The surface this nanobody covers is mostly helical: a patch of methionine, leucine, isoleucine and phenylalanine side chains, with a proline-rich loop beside it and charged residues around the rim. It belongs to a bacterial DUF2249 domain-containing protein, and the sequence used may be just one domain of it.

Target sequence: MAFLDNRGLEPPEPMMRVLEALARLGPEEELEVLNDRRPLFLYPILEERGYVHETTENPDGTVRIRIRRRQG

Starting nanobody: QVKLQESGGGLVQPGGSLRLSCASSVPVSSIDVMGWYRQAPGKQRELVAGILRTGNKLYADSVKGRFTISRDDAKNTVFLQMNSLTTEDTAVYYCNAVLLRRGSANNYWGQGTQVTVSS

Computed backbone of the complex, before any changes:
Amino acid sequence: MAFLDNRGLEPPEPMMRVLEALARLGPEEELEVLNDRRPLFLYPILEERGYVHETTENPDGTVRIRIRRRQG
Amino acid sequence: QVKLQESGGGLVQPGGSLRLSCASSVPVSSIDVMGWYRQAPGKQRELVAGILRTGNKLYADSVKGRFTISRDDAKNTVFLQMNSLTTEDTAVYYCNAVLLRRGSANNYWGQGTQVTVSS
Repeated sequence: MAFLDNRGLEPPEPMMRVLEALARLGPEEELEVLNDRRPLFLYPILEERGYVHETTENPDGTVRIRIRRRQG
Repeated sequence: QVKLQESGGGLVQPGGSLRLSCASSVPVSSIDVMGWYRQAPGKQRELVAGILRTGNKLYADSVKGRFTISRDDAKNTVFLQMNSLTTEDTAVYYCNAVLLRRGSANNYWGQGTQVTVSS
């Protein structure tokens, strides 16, 4: 499990950091991301590149995104 | 290096329209994400609209239905059509291009173009 904390960063930096981290992620590893808000541009890029993702919203409005390679 | 040049900003009355252009020194079809951002005085830069290499378009809630992003591959240009402008839209508008490479991401900003909505 790798973790990336993107809070406090201006766009497009959070998206770029996620994509860089995914390029280094092992095929069976998962990336967990903490963002200030939902990363709208990131989602279709993830899907295009063969990743699955799940987002949960925290009570304070920040979001947690879990990302892994699609199996198959 | 990618160079981006915005144009089309200016002064317009509330309810008016403007069309911004972002010309690219590389084919826009080769750019992974093209986006328009804006920054008003004293505020953080915020996303306005974006277009992916695949053609998918995304908009901030504050501009949906009023702004349209488009891409012209032949002109190497991305446009932002802004309709029904209000004083809340006053800002410097920036074009951004994101290119993804092996193990890294790079982004490039234009110089910005001022949009002022005032009666």

Every structure and every change in binding described here is computed, not measured. Numbering is sequential along each chain and follows no antibody scheme.

In the starting model, the binder's CDR2 loop lies over target F41, P44, I45 and E48, while CDR3 covers target P12, M15, M16, L19 and E20. CDR1 and several framework residues complete the contact. All mutations are in the binder, and each mutant is compared with the parent sequence, meaning the best design so far.

## Mutant 1: N96T, S104A

Weaker or stronger: the binder with N96T and S104A?

Prediction: Far weaker. In the parent's CDR3, N96 rests against target P12, and S104 only grazes target E20. The mutant cannot be placed reliably on the target, so its contacts offer no explanation. Neither mutation is kept.

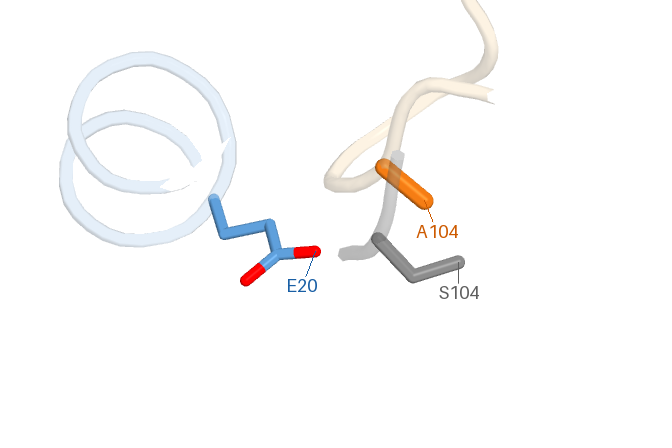
S104A beside target E20, with the old side chain gray, the new one orange and target residues blue. Only one of the repeated predictions is pictured each time, with dashes for its possible hydrogen bonds; some don't hold up in repeat predictions, and the text doesn't count them.

## Mutant 2: V98S

If you try V98S, what outcome for binding do you anticipate?

Prediction: A decline. Binder V98, in CDR3, nestles among target P12, M15 and M16. Serine is smaller and polar, so it probably covers this greasy patch poorly, although the model gives no dependable arrangement to check. Valine stays.

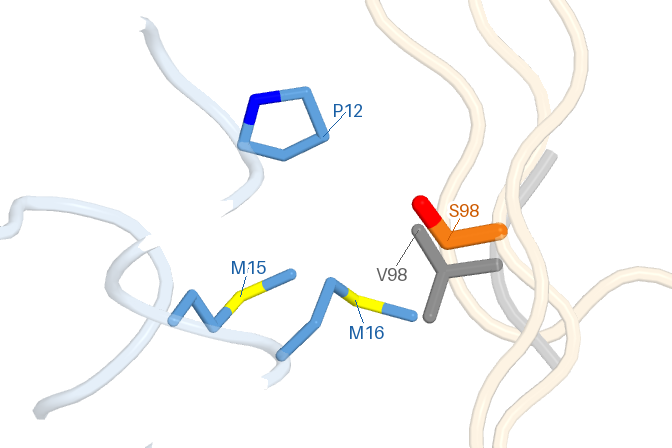
V98S with target P12, M15 and M16.

## Mutant 3: L52I, T54P, L100Y, N107L

Is the mutant with L52I, T54P, L100Y and N107L predicted to be the better binder?

Prediction: No, far worse. In the parent, L52 meets target P44 and I45, T54 meets target E48, L100 meets target L19, and N107 meets target P12 and M16. With CDR2 and CDR3 altered together and the mutant's position uncertain, no single mutation can be blamed. The parent sequence stands.

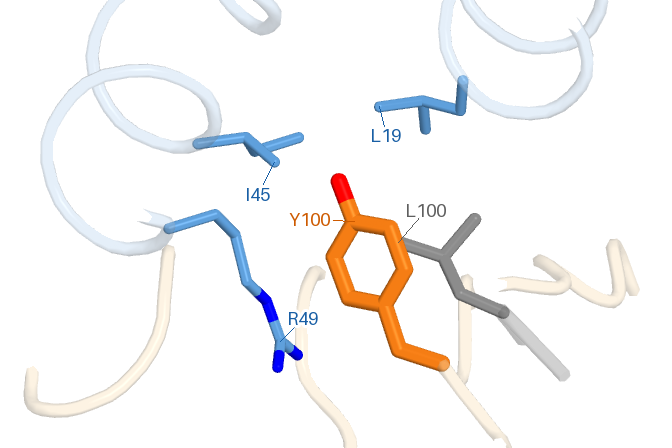
L100Y with target L19, I45 and R49.

## Mutant 4: G103M

May I ask whether G103M is bad news for binding?

Prediction: No, neither good nor bad. Binder G103, in CDR3, hydrogen-bonds to target R24 through its backbone. Methionine keeps that bond and also leans on target A23 and R24, but the added contact brings no evident benefit, and glycine stays.

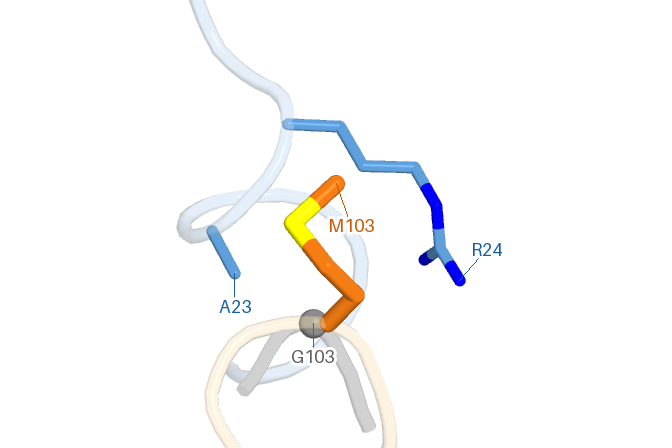
G103M with target A23 and R24.

## Mutant 5: L52F, L58F, L100F, S104N

Weaker or stronger: the binder with L52F, L58F, L100F and S104N?

Prediction: Far weaker. The parent's L52 and L58 cover target F41, P44 and I45, its L100 covers target L19, and its S104 skims target E20. Phenylalanine is hydrophobic too, but its rigid rings may not fit where the leucines do. No reliable complex emerges to confirm this, and the set is dropped.

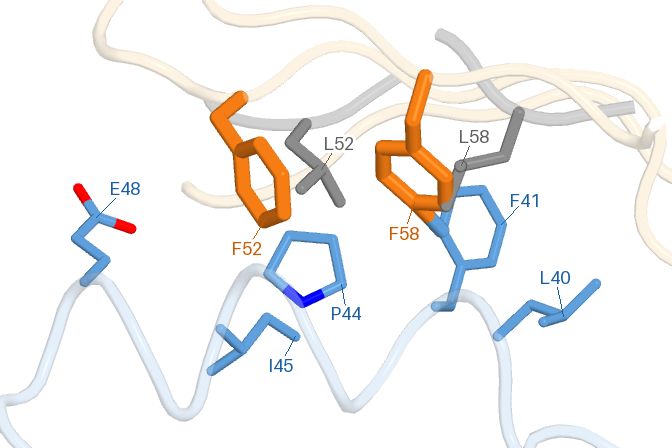
L52F and L58F with target L40, F41, P44, I45 and E48.

## Mutant 6: N56R

What would you expect N56R to do to binding?

Prediction: An improvement. In CDR2, N56 hardly reaches target P44, whereas arginine lies against it, plausibly using the hydrocarbon part of its long side chain. Elsewhere, binder Q44, L52 and A105 gain contact with target E10, E48 and L19, respectively, while A105 loses its backbone hydrogen bond to target E20. This mutant becomes the parent sequence.

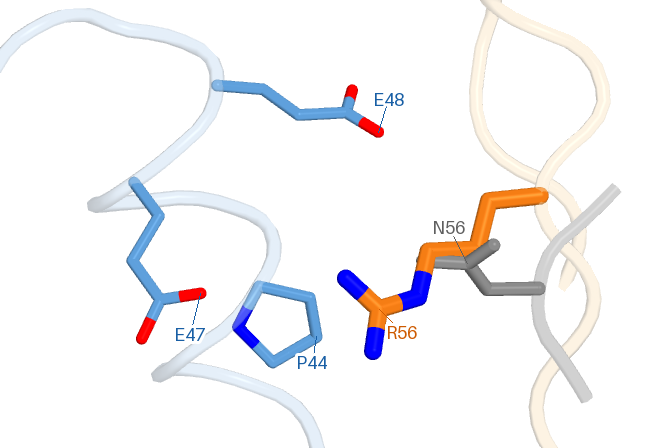
N56R with target P44, E47 and E48.

## Mutant 7: L52P

Is L52P predicted to give the better binder here?

Prediction: No, far worse. Binder L52 presses against target I45 and E48, which proline only brushes. Proline is shorter and constrains the backbone, so it may also distort CDR2. The contacts that binder Q44 and A105 have just gained disappear, and new CDR3 contacts with target M16 and P12 do not compensate. Leucine stays.

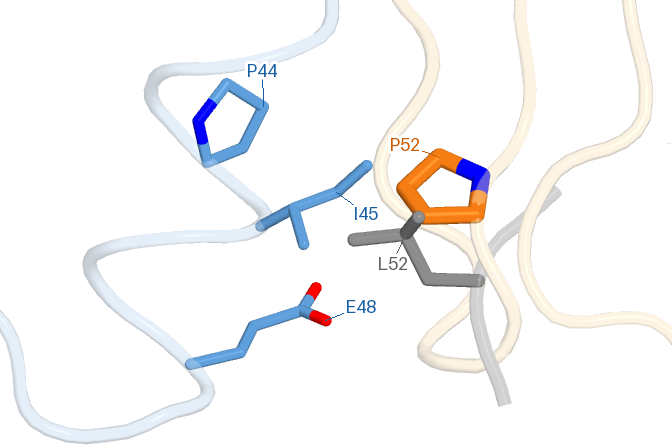
L52P with target P44, I45 and E48.

## Mutant 8: T54S, L100Y, G103S, N106T

Would you say that T54S, L100Y, G103S and N106T together are bad news for binding?

Prediction: No, neither good nor bad. Binder S54 keeps threonine's hydrogen bond to target E48 with less surface contact. Binder Y100 still meets target L19 and R49 and adds a hydrogen bond to the L19 backbone, while binder positions 103 and 106 remain peripheral. Gains elsewhere, including a salt bridge from binder R56 to target E47, may offset losses such as binder Y37's contact with target P12. The parent sequence is unchanged.

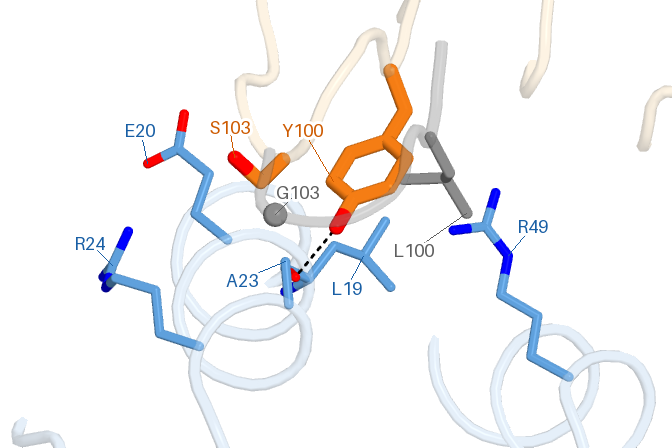
L100Y and G103S with target L19, E20, A23, R24 and R49.

## Mutant 9: D32G, N96H, V98I, S104R

Weaker or stronger: the binder with D32G, N96H, V98I and S104R?

Prediction: Weaker. In CDR1, glycine gives up D32's salt bridge to target R49 and puts nothing in its place. Binder H96 settles against target P12, I98 reaches target L19 as well as M16, and R104 stays marginal. Framework R45 also loses its salt bridge to target E10 and its hydrogen bond to the target P11 backbone. The polar losses may outweigh the added packing, and the set is discarded.

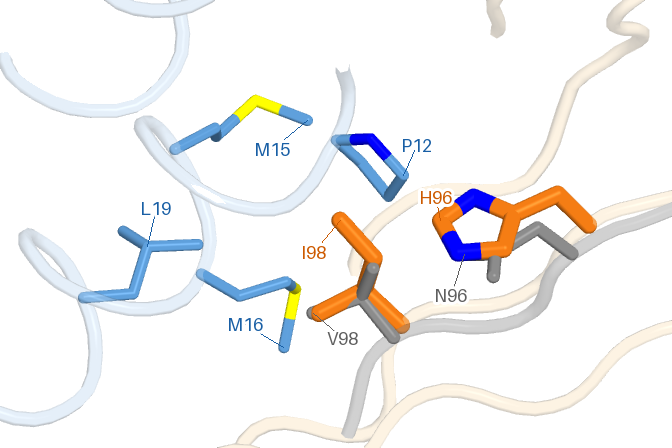
V98I and N96H with target P12, M15, M16 and L19.

## Mutant 10: S104N

If you try S104N alone, what outcome do you anticipate?

Prediction: Essentially no change. Binder S104 skims target A23, while asparagine forms a hydrogen bond to target R24. A bond at the rim competes with water and may be worth little, and other contacts shift in both directions. Serine stays.

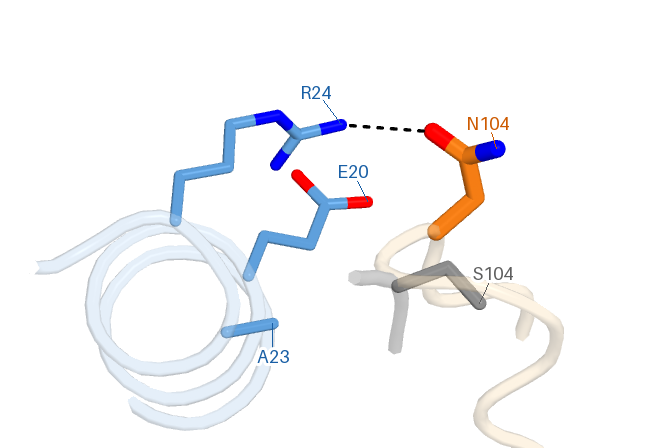
S104N with target E20, A23 and R24.

## Mutant 11: V33L, T54S

Is the mutant with V33L and T54S predicted to be the better binder?

Prediction: Yes, better. In CDR1, V33 contacts target I45, and the longer leucine spans both I45 and M15. Binder S54 preserves the hydrogen bond to target E48, though binder L52 loses touch with that residue, and binder R56 gains a salt bridge to target E47. Fuller coverage of the hydrophobic patch is a plausible reason, but neither mutation is tested alone. Both enter the parent sequence.

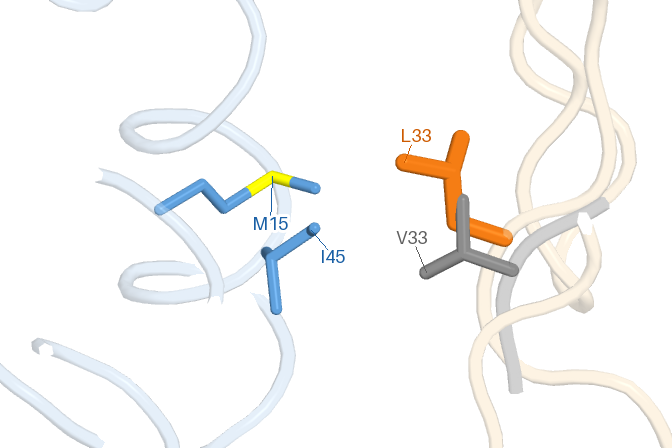
V33L with target M15 and I45.

## Mutant 12: L100Y

May I ask whether L100Y on its own is bad news for binding?

Prediction: Yes, it is bad news. Tyrosine retains leucine's contacts with target L19 and R49 and hydrogen-bonds to the L19 backbone, so the local contacts do not explain the decline. The larger ring may shift the binder: its L33 trades target I45 for F41, and its A105 trades target L19 for M16. Leucine stays.

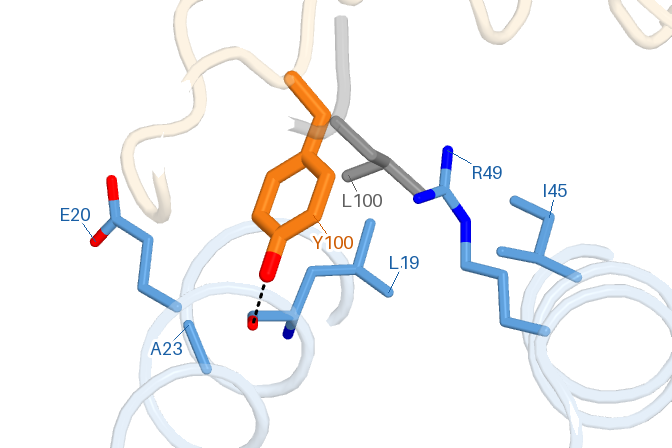
L100Y with target L19, E20, A23, I45 and R49.

## Mutant 13: G50E, R56Y, L58V, L100S

Weaker or stronger: the binder with G50E, R56Y, L58V and L100S?

Prediction: Far weaker. The mutant has no trustworthy placement, so any reasons are inferred from the parent. G50E puts a charge near target F41, and R56Y removes the charge paired with target E47. L58V shortens a side chain covering target F41 and P44, as L100S does over target L19. None is carried forward.

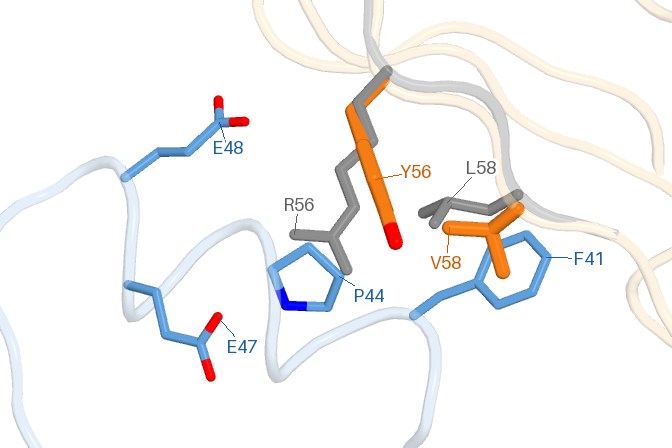
R56Y and L58V, overlaid on the parent's pose, with target F41, P44, E47 and E48.

## Mutant 14: K57T

What would you expect K57T to do to binding?

Prediction: Essentially nothing. Although binder position 57 lies between two interface residues of CDR2, neither lysine nor threonine makes lasting contact with the target. The parent sequence keeps lysine.

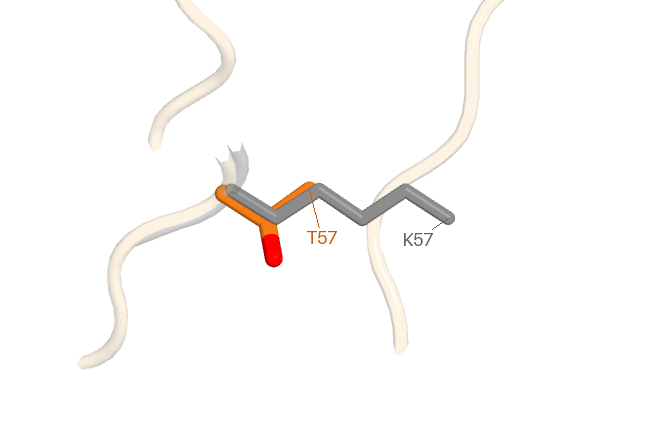
K57T, with no target residue near enough to draw.

## Mutant 15: V98Y

Is V98Y predicted to give the better binder here?

Prediction: No, far worse. Tyrosine touches target M16, as valine does, but binder L33 loses target I45, binder L52 loses target P44, and binder R45 loses its hydrogen bond to the target P11 backbone. Such scattered losses suggest that the ring is too bulky for this central spot and props the surfaces apart. The mutation is dropped.

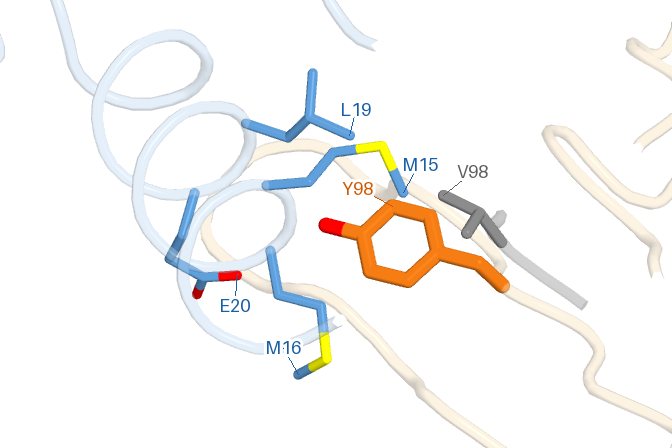
V98Y with target M15, M16, L19 and E20.

## Mutant 16: D32L, L58N, V98L, N106S

Would you say that D32L, L58N, V98L and N106S together are bad news for binding?

Prediction: No, they are good news. D32L exchanges the salt bridge to target R49 for hydrophobic contact with target I45. Binder N58 gives up target P44, keeps F41 and hydrogen-bonds to the backbone of target L40. Binder L98 reaches target M15 as well as M16, while S106 remains marginal. The leucines probably suit the greasy center, though the credit cannot be divided. All four mutations join the parent sequence.

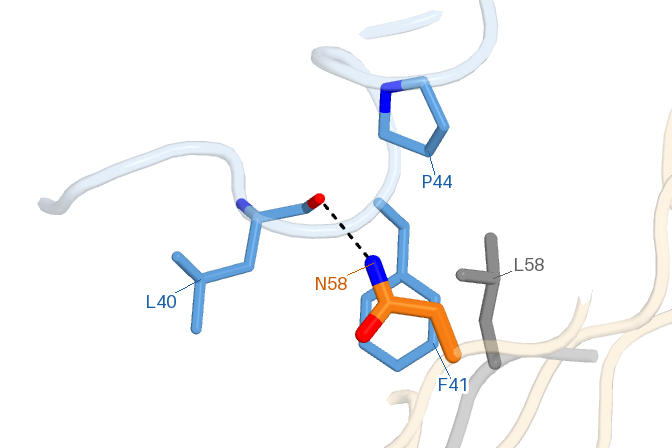
L58N with target L40, F41 and P44.

## Mutant 17: N96K, S106N

Weaker or stronger: the binder with N96K and S106N?

Prediction: Far weaker. The parent's N96 and S106 only lightly touch target P12 and M16, respectively, and the mutant finds no convincing placement. Since S106N restores an earlier residue, suspicion falls on the long, charged lysine beside a nonpolar patch, but this remains an inference. Neither mutation is kept.

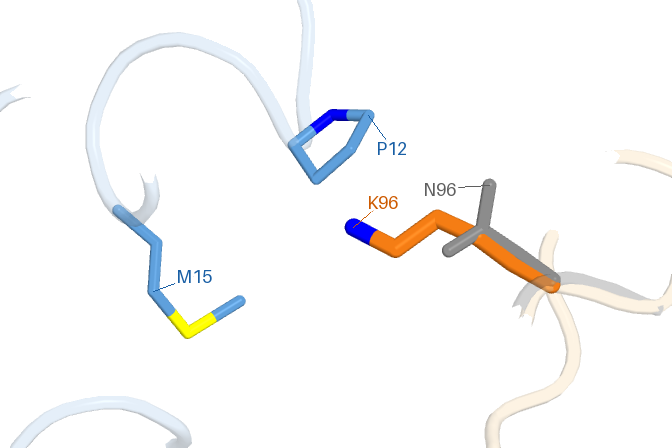
N96K, overlaid on the parent's pose, with target P12 and M15.

## Mutant 18: L100Y, N107S

If you try L100Y with N107S, what outcome do you anticipate?

Prediction: A decline. Binder Y100 keeps contact with target L19, hydrogen-bonds to its backbone and reaches target R49. Binder N107 spans target P12 and M16, whereas the shorter serine holds only M16. Either mutation could contribute, and the parent sequence stands.

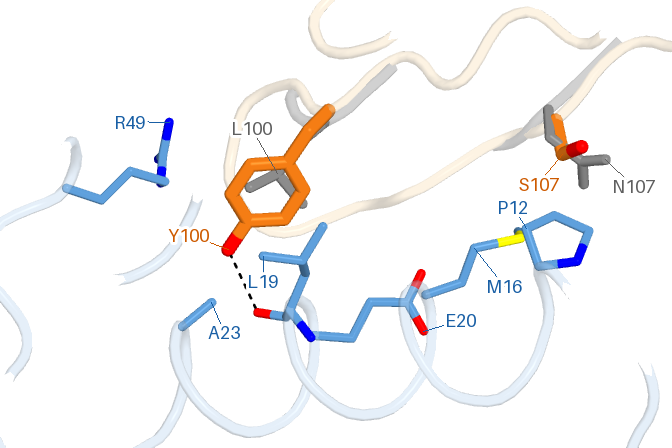
L100Y and N107S with target P12, M16, L19, E20, A23 and R49.

## What this target wants from a binder

The best design overall is mutant 16, which carries D32L, V33L, T54S, N56R, L58N, V98L and N106S. It is predicted to bind far better than the starting nanobody, and its interface is modelled with confidence.

Final sequence: QVKLQESGGGLVQPGGSLRLSCASSVPVSSILLMGWYRQAPGKQRELVAGILRSGRKNYADSVKGRFTISRDDAKNTVFLQMNSLTTEDTAVYYCNALLLRRGSASNYWGQGTQVTVSS

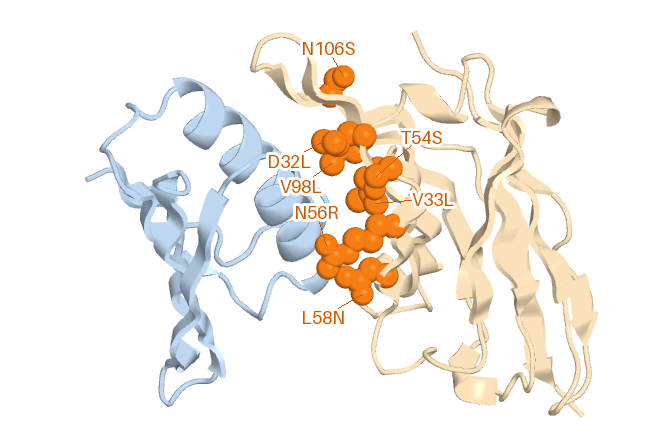
The final complex, with the target pale blue, the binder pale orange and side chains that differ from the start as orange spheres.

The predictions favor medium-sized aliphatic side chains over the hydrophobic center. Leucines at binder positions 32, 33, 52, 98 and 100 together cover target M15, M16, L19, P44 and I45. Beside them, binder Y37, N107 and W109 cover the target's P11 and P12 loop, binder L47 meets target F41, and binder Q44 and R45 engage target R37 and E10.

At the rim, they favor polar side chains with a partner in reach: binder R56 lying on target P44 and pairing with E47, binder S54 bonding to target E48, and binder N58 bonding to the target L40 backbone. Of the retained mutations, only N56R is shown to help by itself.

The predictions disfavor serine or tyrosine at binder position 98, proline at 52 and, less sharply, tyrosine at 100. Every mutant that replaces binder N96 also fares worse, though always with other mutations present. Extra contacts from binder positions 103 and 104 make little predicted difference, so a new contact is best judged by what happens to the rest of the interface.